# Substitutions in a nanobody against carbon monoxide dehydrogenase subunit G

The target is carbon monoxide dehydrogenase subunit G from Micrococcales.

Target sequence: MAGHELLLTRDVDAPPEAIWRVLTDLDNAPRNLSQVVSIERIGGDGYGPGTRWRETRTMFGRSEAQEMWVESVDPPRATVVRAQAGGVDYTTTFEVTPRDGGSRITMRFAGAQQAPSVLQRLAWTVLGPIGMRVTRKAMQGDLDDIAAAAESLN

Starting nanobody, numbered sequentially along its chain: QVQLQESGGGLVQAGDSLRLSCTTSGSTFGFDVVGWFRQAPGEEREFGASIDIDGGTFYADSVKGRFTISRDNAKNTVYLQMNSLKAEDTAVYYCAAVRLVLGYFPLGKAYWGQGTQVTVSS

Structure prediction before any mutation:
């Protein structure tokens, strides 16, 4: 109840394995995702449960970094990525479903606050949905970039 | 370390206009969403208006058509132009800012200013 959720889908003209390669290729994320500046690995190797990195993005003229980690993988179908910041637990779930002539990516993003103060709850309740409009645009951009990268792999 | 400071409040007469400012310090460049809230004596703090980083604006019904929110990113400042003020607009006005888009995942942490008093006499 103390959270917000976004669900986006994108049809992609590529097999699930191509999408999976793009999704899990942390080292090339700055090349594939236009909003990502850099990836700094913190723990783990490859891409699997416990892999942790710091991701730096530039958006609206500023650069900010966030630590993220992999909670689970089910190649080439699904992965769950976590982050925690500012009293909010974030969960991003990617699902890749094969379809005739290609695939569909489903991206579910959820943020939930833990024990917010009265003023934090007020701000989150009123301004949160407005801010999620901006988040949705960023997520769509990432999905478009993932689709383009996966399609270029044939 | 991030601070918001409201200014521009004061005593005015019904029908007057007033412009409030909300300036950020301790952070480079603005927030994803900035909003104005107000609190009349004995009442809960209520939403008035907001503006997002893309310039989209949202207004509570009670102020729609009378208040206009705008932002100047070069000055790290958000304005609330209040026209046709009424006695019921008397309140402490607070700005709040939320970072809901941060890298890949947004932050929900909100920052609040200390408020500026607006008093509208009839």
């Amino acid at each position: 109840m103390a959270g917000h959720e976004l669900l986006l889908t994108r049809d992609v003209d590529a097999p699930p394995e191509a999408i999976w390669r793009v999704l899990t290729d942390l080292d090339n994320a700055p090349r594939n995702l236009s909003q990502v500046v850099s990836i700094e690995r913190i723990g783990g190797d490859g891409y699997g449960p416990g892999t942790r990195w710091r991701e730096t993005r530039t958006m609206f003229g500023r650069s900010e970094a966030q630590e993220m980690w992999v909670e689970s993988v089910d190649p080439p179908r699904a992965t769950v990525v976590r982050a925690q910041a500012g009293g909010v637990d974030y969960t991003t779930t990617f699902e890749v479903t094969p379809r005739d002539g290609g695939s569909r990516i489903t991206m579910r993003f959820a943020g939930a606050q833990q024990a917010p103060s009265v003023l934090q709850r007020l701000a989150w309740t009123v301004l949160g949905p407005i801010g999620m409009r901006v988040t949705r645009k960023a997520m769509q951009g990432d999905l478009d970039d993932i689709a383009a990268a996966a399609e270029s792999l044939n | 370390q991030v601070q918001l400071q409201e200014s521009g409040g004061g005593l005015v007469q019904a029908g007057d206009s007033l412009r409030l400012s909300c300036t950020t310090s301790g952070s480079t460049f603005g927030f994803d969403v900035v909003g104005w809230f107000r609190q009349a004596p004995g009442e809960e703090r209520e939403f008035g208006a907001s503006i997002d980083i893309d310039g989209g604006t949202f207004y509570a019904d009670s102020v729609k058509g009378r208040f206009t929110i705008s932002r100047d990113n070069a000055k790290n400042t958000v304005y609330l132009q209040m026209n046709s003020l009424k006695a019921e607009d008397t309140a402490v006005y607070y700005c709040a800012a939320v970072r809901l888009v941060l890298g890949y995942f947004p932050l929900g942490k909100a920052y609040w200013g200390q408020g500026t008093q607006v008093t509208v006499s009839s």

All structures here, and all verdicts on whether binding rises, falls or holds, are computed rather than measured.

## Round 1: S50V, L100N, F105Y

Q: The binder's S50 in CDR2 grazes target L127 and I130. In CDR3, L100 rests on target G131, and F105 on M68, A83, Y90 and F109. What's the binding verdict on S50V, L100N and F105Y?

A: Indifferent: no real change is predicted, so the starting design remains the baseline. V50 settles against target L127 and I130, but N100 makes only faint contacts and Y105 loses M68. Gains and losses may cancel.

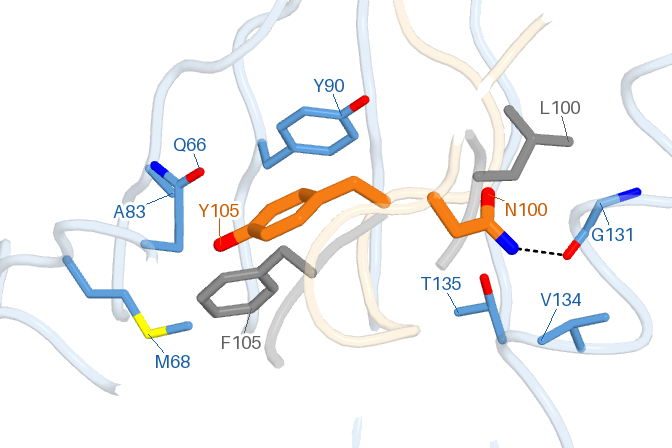
F105Y and L100N near target A83, Y90 and G131, with old side chains gray, new ones orange and target residues blue. Throughout, dashed lines are the polar contacts of just the one model drawn; the discussion ignores those that don't recur across predictions.

## Round 2: V33L

Q: V33 in CDR1 lies against L127 and I130 on a target helix. With V33L, does the binder become less sticky?

A: No, it is predicted to be equally sticky, and the baseline stands. Leucine meets the same two residues, while binder I53 loses target V134. The extra carbon seems to add little to an existing hydrophobic contact.

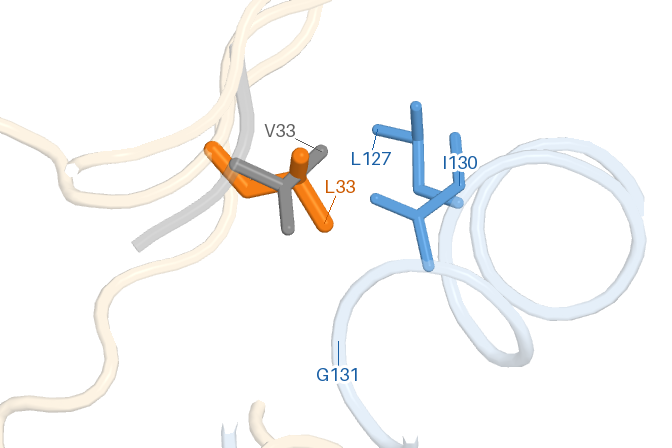
V33L beside target L127, I130 and G131.

## Round 3: F29Y, V101F

Q: F29 in CDR1 leans on target R62, and V101 in CDR3 has no consistent partner. Is this binder improved by F29Y and V101F?

A: It appears not; predicted binding hardly changes, and neither is kept. F101 reaches target A85, but Y29 loosens from R62 and binder P106 loses its backbone hydrogen bond to target Y90, possibly offsetting the gain.

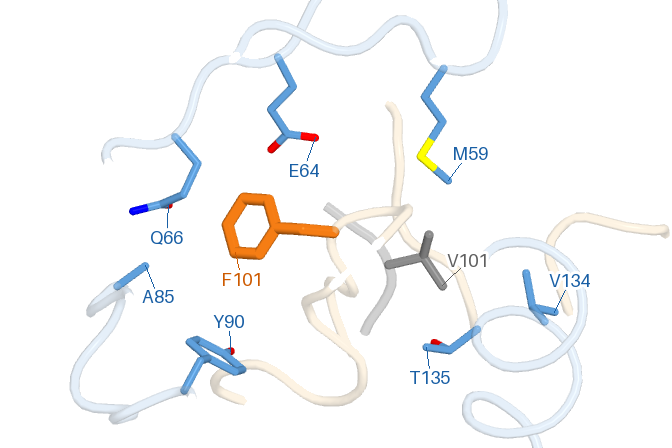
V101F among target Q66, A85 and Y90.

## Round 4: L102S, G103S

Q: In CDR3, L102 sits against target E64 and G103 brushes M59. What's the binding verdict on L102S and G103S?

A: Indifferent: computed binding is similar, so the baseline holds. S103 hydrogen-bonds to target R57, S102 only skims M59, and binder F31 gains target M59, F60 and R62. Losing a salt bridge to target K137 and a hydrogen bond to Y90 may balance these additions.

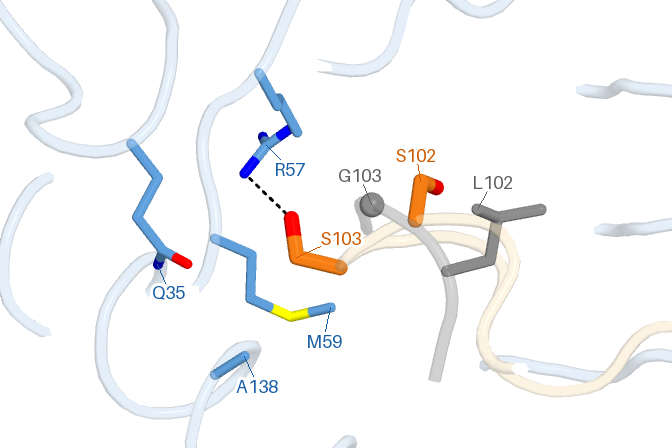
G103S and L102S near target R57 and M59, with the old binder laid onto the new pose.

## Round 5: F58Q, V98Y, Y104D

Q: F58 in CDR2 covers target I130 and R133. In CDR3, V98 meets target L127, and Y104 meets R57, M107 and D142. With F58Q, V98Y and Y104D, does the binder become less sticky?

A: No, it is modelled as equally sticky, and none is kept. Y98 spreads over target A123, W124 and L127 and hydrogen-bonds to the W124 backbone. That may compensate for replacing two aromatic rings with Q58 and D104, which hardly reach the target.

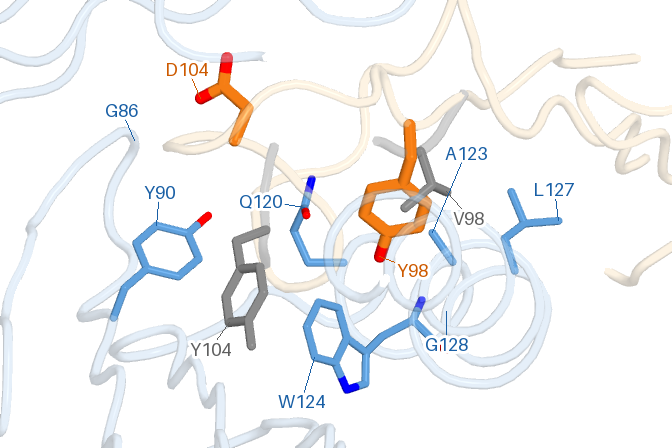
Y104D and V98Y near target Y90, W124 and L127, with the old binder laid onto the new pose.

## Round 6: F105M, P106G

Q: In CDR3, F105 nestles among target M68, A83, Y90 and F109. Its neighbour P106 touches the last two and hydrogen-bonds to Y90 through its backbone. Is this binder improved by F105M and P106G?

A: It appears so: predicted binding strengthens, and this becomes the baseline. The pose shifts. M105 lies against target M59, A138 and M139, with a backbone hydrogen bond to T135, while G106 makes only light contact. Binder F31 and L102 also gain contacts, though D54 loses its salt bridge to target K137. Exchanging two rigid residues for flexible ones may let the loop seat better, but neither substitution can be credited alone.

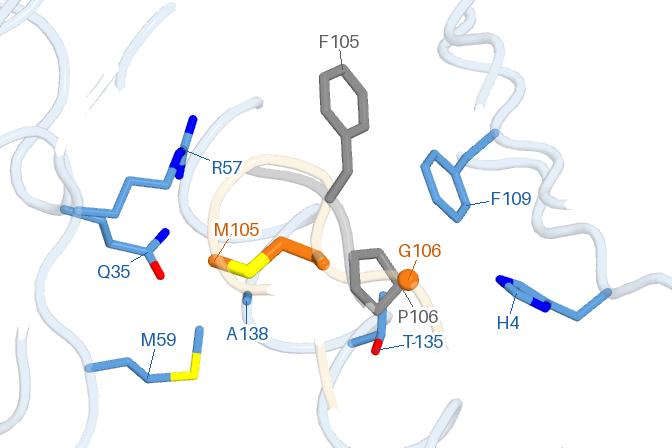
F105M and P106G near target M59, F109, T135 and A138.

## Round 7: G103L, L107T, K109R

Q: In CDR3, G103 skims target E55, R57, Q66 and M68. L107 fits against target H4, G128, G131 and M132, and K109 against G86, G87 and Q120. What's the binding verdict on G103L, L107T and K109R?

A: Unfavorable: weaker binding is predicted, and all are dropped. L103 presses on target R57, Q66 and M68, but T107 loses H4, G131 and M132, and R109 only grazes Q120. Small, polar threonine may underfill leucine's space, though the other substitutions could share the blame.

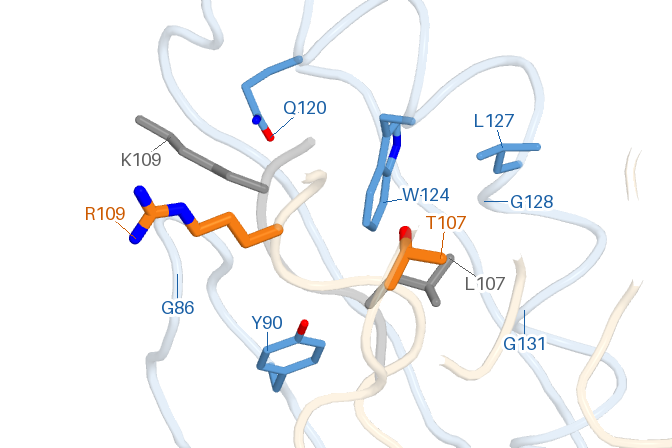
L107T and K109R near target Y90, Q120, W124 and G128.

## Round 8: V101P

Q: V101 in CDR3 lightly touches target E64, Q66, A85 and Y90. With V101P, does the binder become less sticky?

A: Yes, it is predicted to be less sticky, so valine stays. P101 meets target Y90 and F109 and makes a backbone hydrogen bond to T135, but the pose shifts and binder F31, L102 and Y104 lose contacts. Proline restricts the backbone and may force a less suitable loop shape.

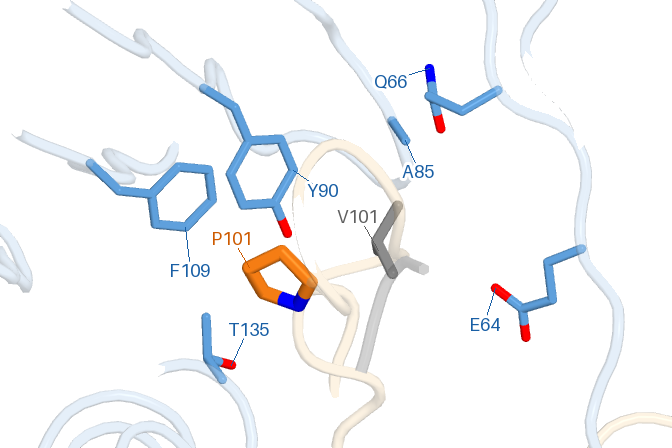
V101P near target Y90, F109 and T135.

## Round 9: D54S, G106D

Q: D54 in CDR2 now lacks a steady partner, and G106 in CDR3 brushes target Y90, F109 and T135. Is this binder improved by D54S and G106D?

A: It appears not; predicted binding worsens, and the pair is discarded. S54 meets target F60 and D106 hydrogen-bonds to Y90, but the pose moves and binder Y104 loses target M68 and A83. A charged side chain may fit poorly where glycine lies near aromatic rings, although G106D is not tested alone.

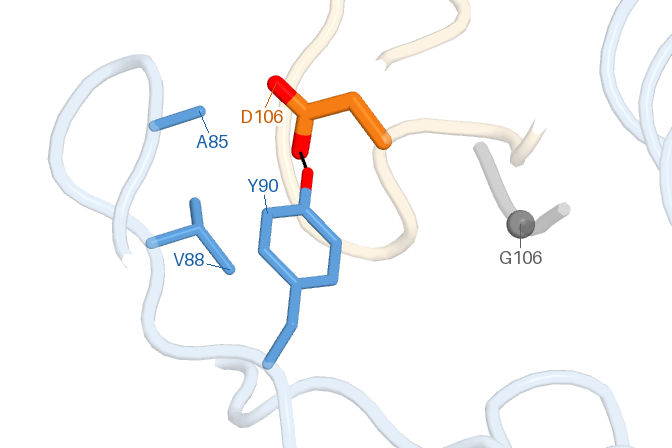
G106D near target A85, V88 and Y90, with the old binder laid onto the new pose.

## Round 10: D54G, A96L

Q: Binder D54 has no lasting contact, and A96, at the base of CDR3, just reaches target L127. What's the binding verdict on D54G and A96L?

A: Unfavorable: computed binding weakens, and the baseline stands. G54 skims target F60. L96 presses on target A123 and L127, but binder F37 and V98 both lose L127, suggesting that leucine crowds out neighbours already covering this helix.

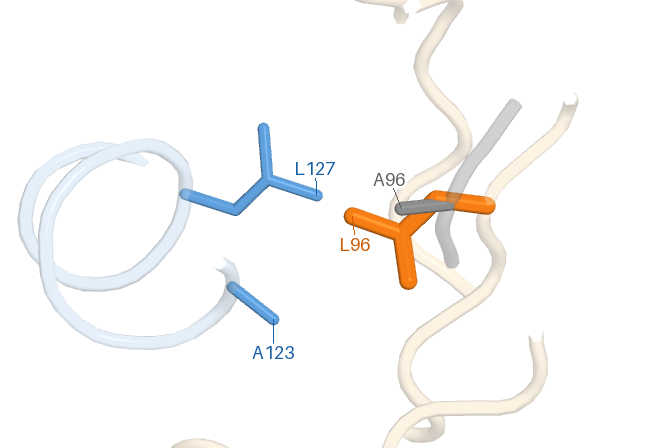
A96L beside target A123 and L127.

## Round 11: G30E, I53Y, F58N

Q: G30 in CDR1 grazes target R62. In CDR2, I53 rests on target F60 and V134, and F58 on I130. With G30E, I53Y and F58N, does the binder become less sticky?

A: No, it is predicted to become stickier, and all three enter the baseline. Y53 lies against target F60 and hydrogen-bonds to its backbone, while E30 and N58 make only slight contacts. The aromatic pairing may help, as may a negative charge near target R62, but their effects cannot be separated.

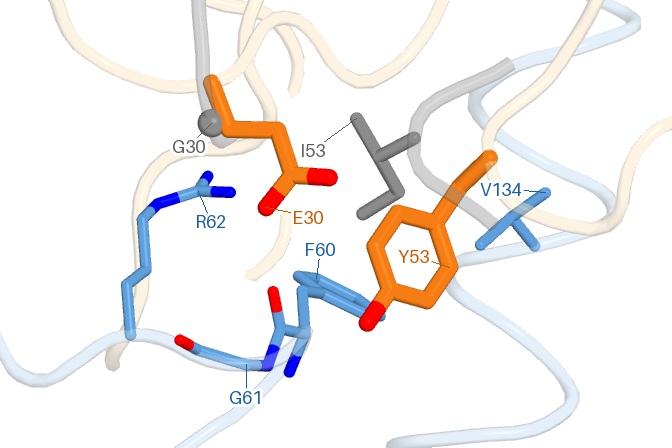
I53Y and G30E near target F60, G61, R62 and V134.

## Round 12: L102Q

Q: L102 in CDR3 contacts target R57, M59, F60, R62 and E64. Is this binder improved by L102Q?

A: It appears not; predicted binding is about the same, so leucine stays. Glutamine keeps target R57, M59 and E64 and hydrogen-bonds to the backbones of M59 and R62. Those bonds may only repay the cost of taking its amide out of water.

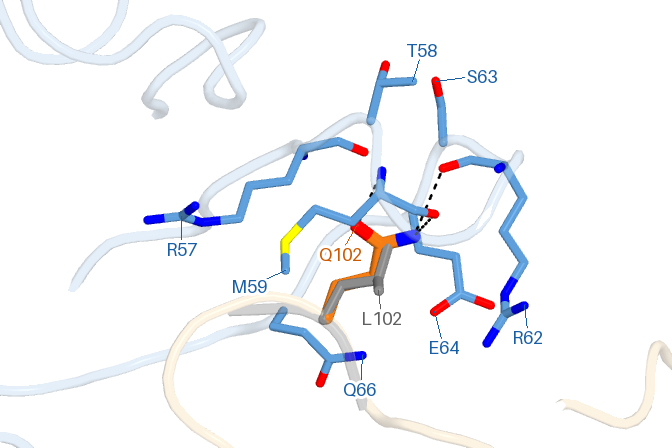
L102Q among target R57, M59, R62 and E64.

## Round 13: D54Y

Q: D54 in CDR2 makes only glancing contact with target K137. What's the binding verdict on D54Y?

A: Favorable: stronger binding is predicted, and Y54 joins the baseline. Tyrosine lies against V134 and K137 on a target helix. Its ring plausibly covers the valine and the lysine's hydrocarbon stem, surface that the short aspartate leaves unused in this design.

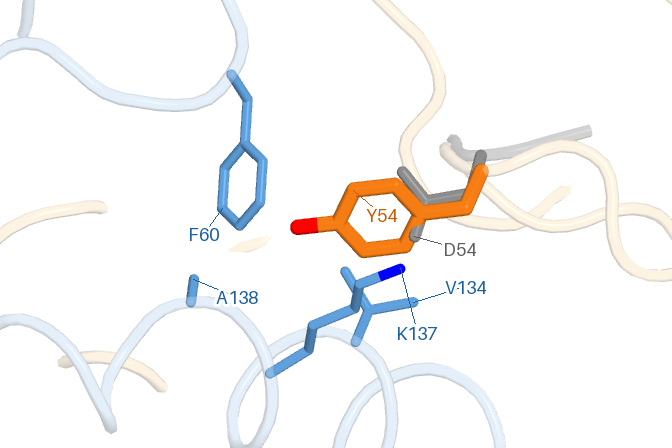
D54Y near target F60, V134, K137 and A138.

## Round 14: E30Q, S50I, K109N

Q: E30 in CDR1 brushes target F60 and R62, and S50 in CDR2 brushes L127 and I130. K109 in CDR3 stretches along target G87, Q113 and Q120. With E30Q, S50I and K109N, does the binder become less sticky?

A: Yes, far less sticky in the prediction, and none is kept. Q30 stays peripheral, I50 meets target V126, L127 and I130, and N109 hydrogen-bonds to Q113 and the G86 backbone. Removing two charges or lysine's long reach might matter, but the contacts do not explain so large a drop.

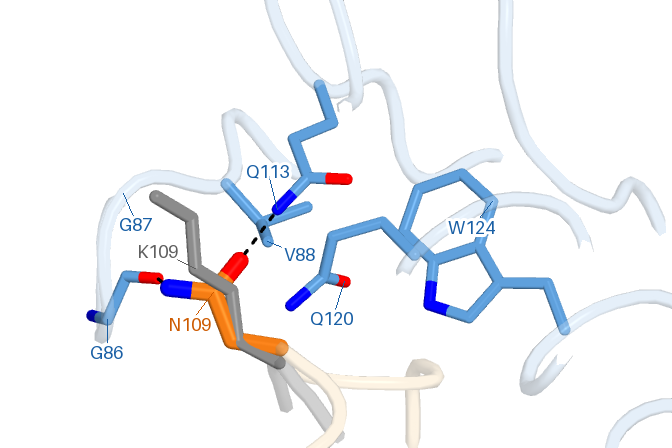
K109N near target G86, G87, Q113 and Q120.

## Round 15: L107V

Q: L107 in CDR3 sits among target H4, W124, G128 and M132, with backbone hydrogen bonds to H4 and Y90. Is this binder improved by L107V?

A: It appears not; predicted binding worsens sharply, and leucine stays. Valine keeps target W124 and the Y90 bond and touches G131, but loses H4, G128 and M132. Binder Y104 and M105 lose contacts too. Leucine's length and shape probably anchor this stretch of loop, which would also fit the loss in the round containing L107T.

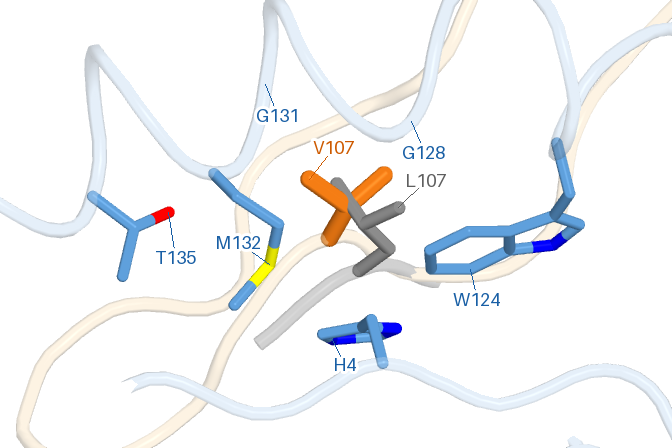
L107V among target H4, W124, G128 and M132.

## Round 16: N58L, G103E

Q: N58 in CDR2 grazes target I130 and R133, and G103 in CDR3 skims E55, R57 and M68. What's the binding verdict on N58L and G103E?

A: Unfavorable: much weaker binding is predicted, and both are dropped. L58 hardly reaches target I130. E103 meets target A65 and Q66 and hydrogen-bonds to the Q66 backbone, but binder V101 loses Q66 and L107 loses M132. A large residue at 103 may displace the loop: leucine also accompanies a loss, whereas small serine is tolerated in the starting design.

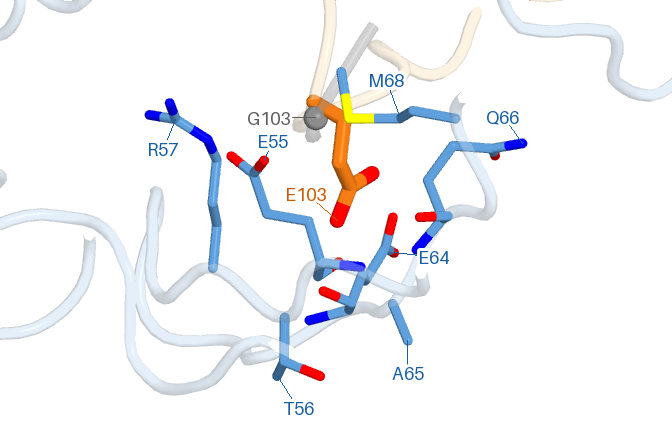
G103E near target E55, R57, A65 and Q66.

## Round 17: G35I, Y104R, K109Q

Q: G35 in CDR1 just reaches target L127. In CDR3, Y104 contacts target Q66, M68, A83 and Y90 and hydrogen-bonds to the E67 backbone, while K109 meets G87, Q113 and Q120. With G35I, Y104R and K109Q, does the binder become less sticky?

A: Yes, it is expected to be far less sticky, and the baseline holds. The variant cannot be placed reliably on the target, so its contacts are unknown. Arginine may be unsuited to tyrosine's largely nonpolar site, or isoleucine may crowd its neighbours, but both ideas are conjecture.

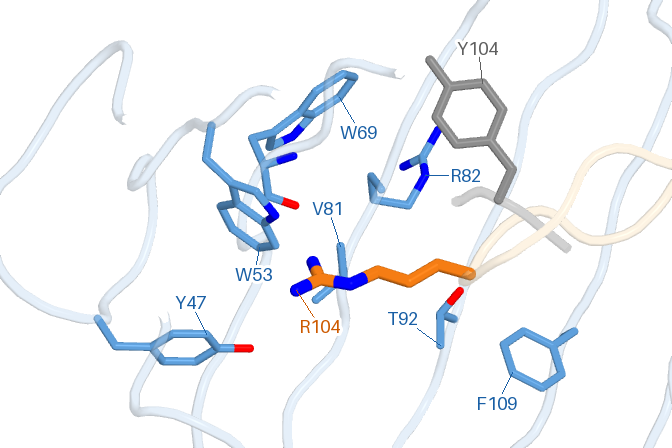
Y104R with target W69, V81, R82 and F109, the variant laid onto the earlier design's pose.

## Round 18: Y54G, V101L

Q: Y54 in CDR2 covers target V134 and K137, and V101 in CDR3 touches Q66. Is this binder improved by Y54G and V101L?

A: It appears not; computed binding hardly changes, and neither is kept. G54 has no consistent partner and L101 makes only faint contacts, while binder F31, V98 and L102 gain target R62, W124 and T58, respectively. These gains may offset the missing ring, so Y54 seems helpful without being indispensable.

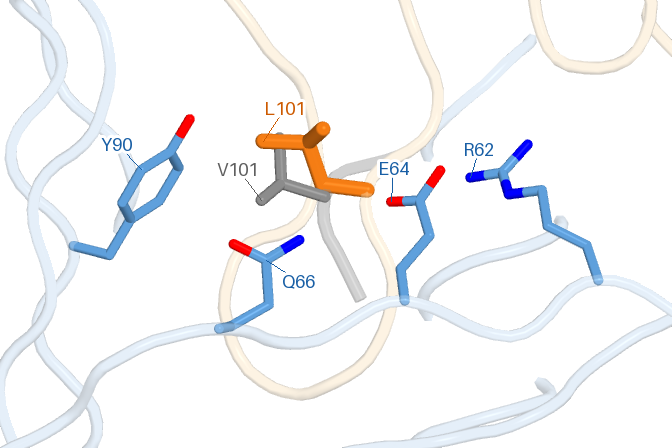
V101L near target R62, E64, Q66 and Y90.

## The final design: G30E, I53Y, D54Y, F58N, F105M, P106G

The best design is the baseline from round 13, which also carries the substitutions of rounds 6 and 11. It is predicted to bind far better than the start, and its interface is modelled with confidence.

Final sequence: QVQLQESGGGLVQAGDSLRLSCTTSGSTFEFDVVGWFRQAPGEEREFGASIDYYGGTNYADSVKGRFTISRDNAKNTVYLQMNSLKAEDTAVYYCAAVRLVLGYMGLGKAYWGQGTQVTVSS

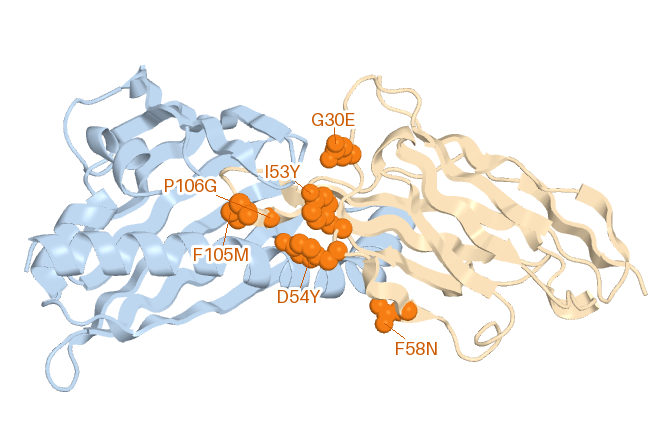
The whole final complex, with the target pale blue, the binder pale orange and side chains that differ from the start as orange spheres.

## What this target wants from a binder

The predictions favor a largely hydrophobic CDR3 that touches both the target's strands and its helices. The clearest preference is for leucine at binder position 107, against target H4, W124, G128 and M132, where even valine is costly. Binder Y104 lies against target M68, A83 and Y90. The flexible pair M105 and G106 is preferred over phenylalanine and proline, with methionine reaching target M59 and M139.

In CDR2, the predictions favor tyrosines at 53 and 54, facing target F60, V134 and K137. Binder V33, F37, F47, V98 and W112 supply nonpolar cover for the helical surface from target L119 to I130, while binder D32 and R99 form salt bridges with target R62 and E64, respectively.

The predictions argue against shortening binder L107 or placing proline at 101. Less certainly, since these substitutions come in groups, they disfavor bulk at 96 or 103, aspartate at 106, and replacing K109. Extra hydrogen bonds or contacts are no guarantee of better predicted binding, especially when neighbouring residues lose theirs.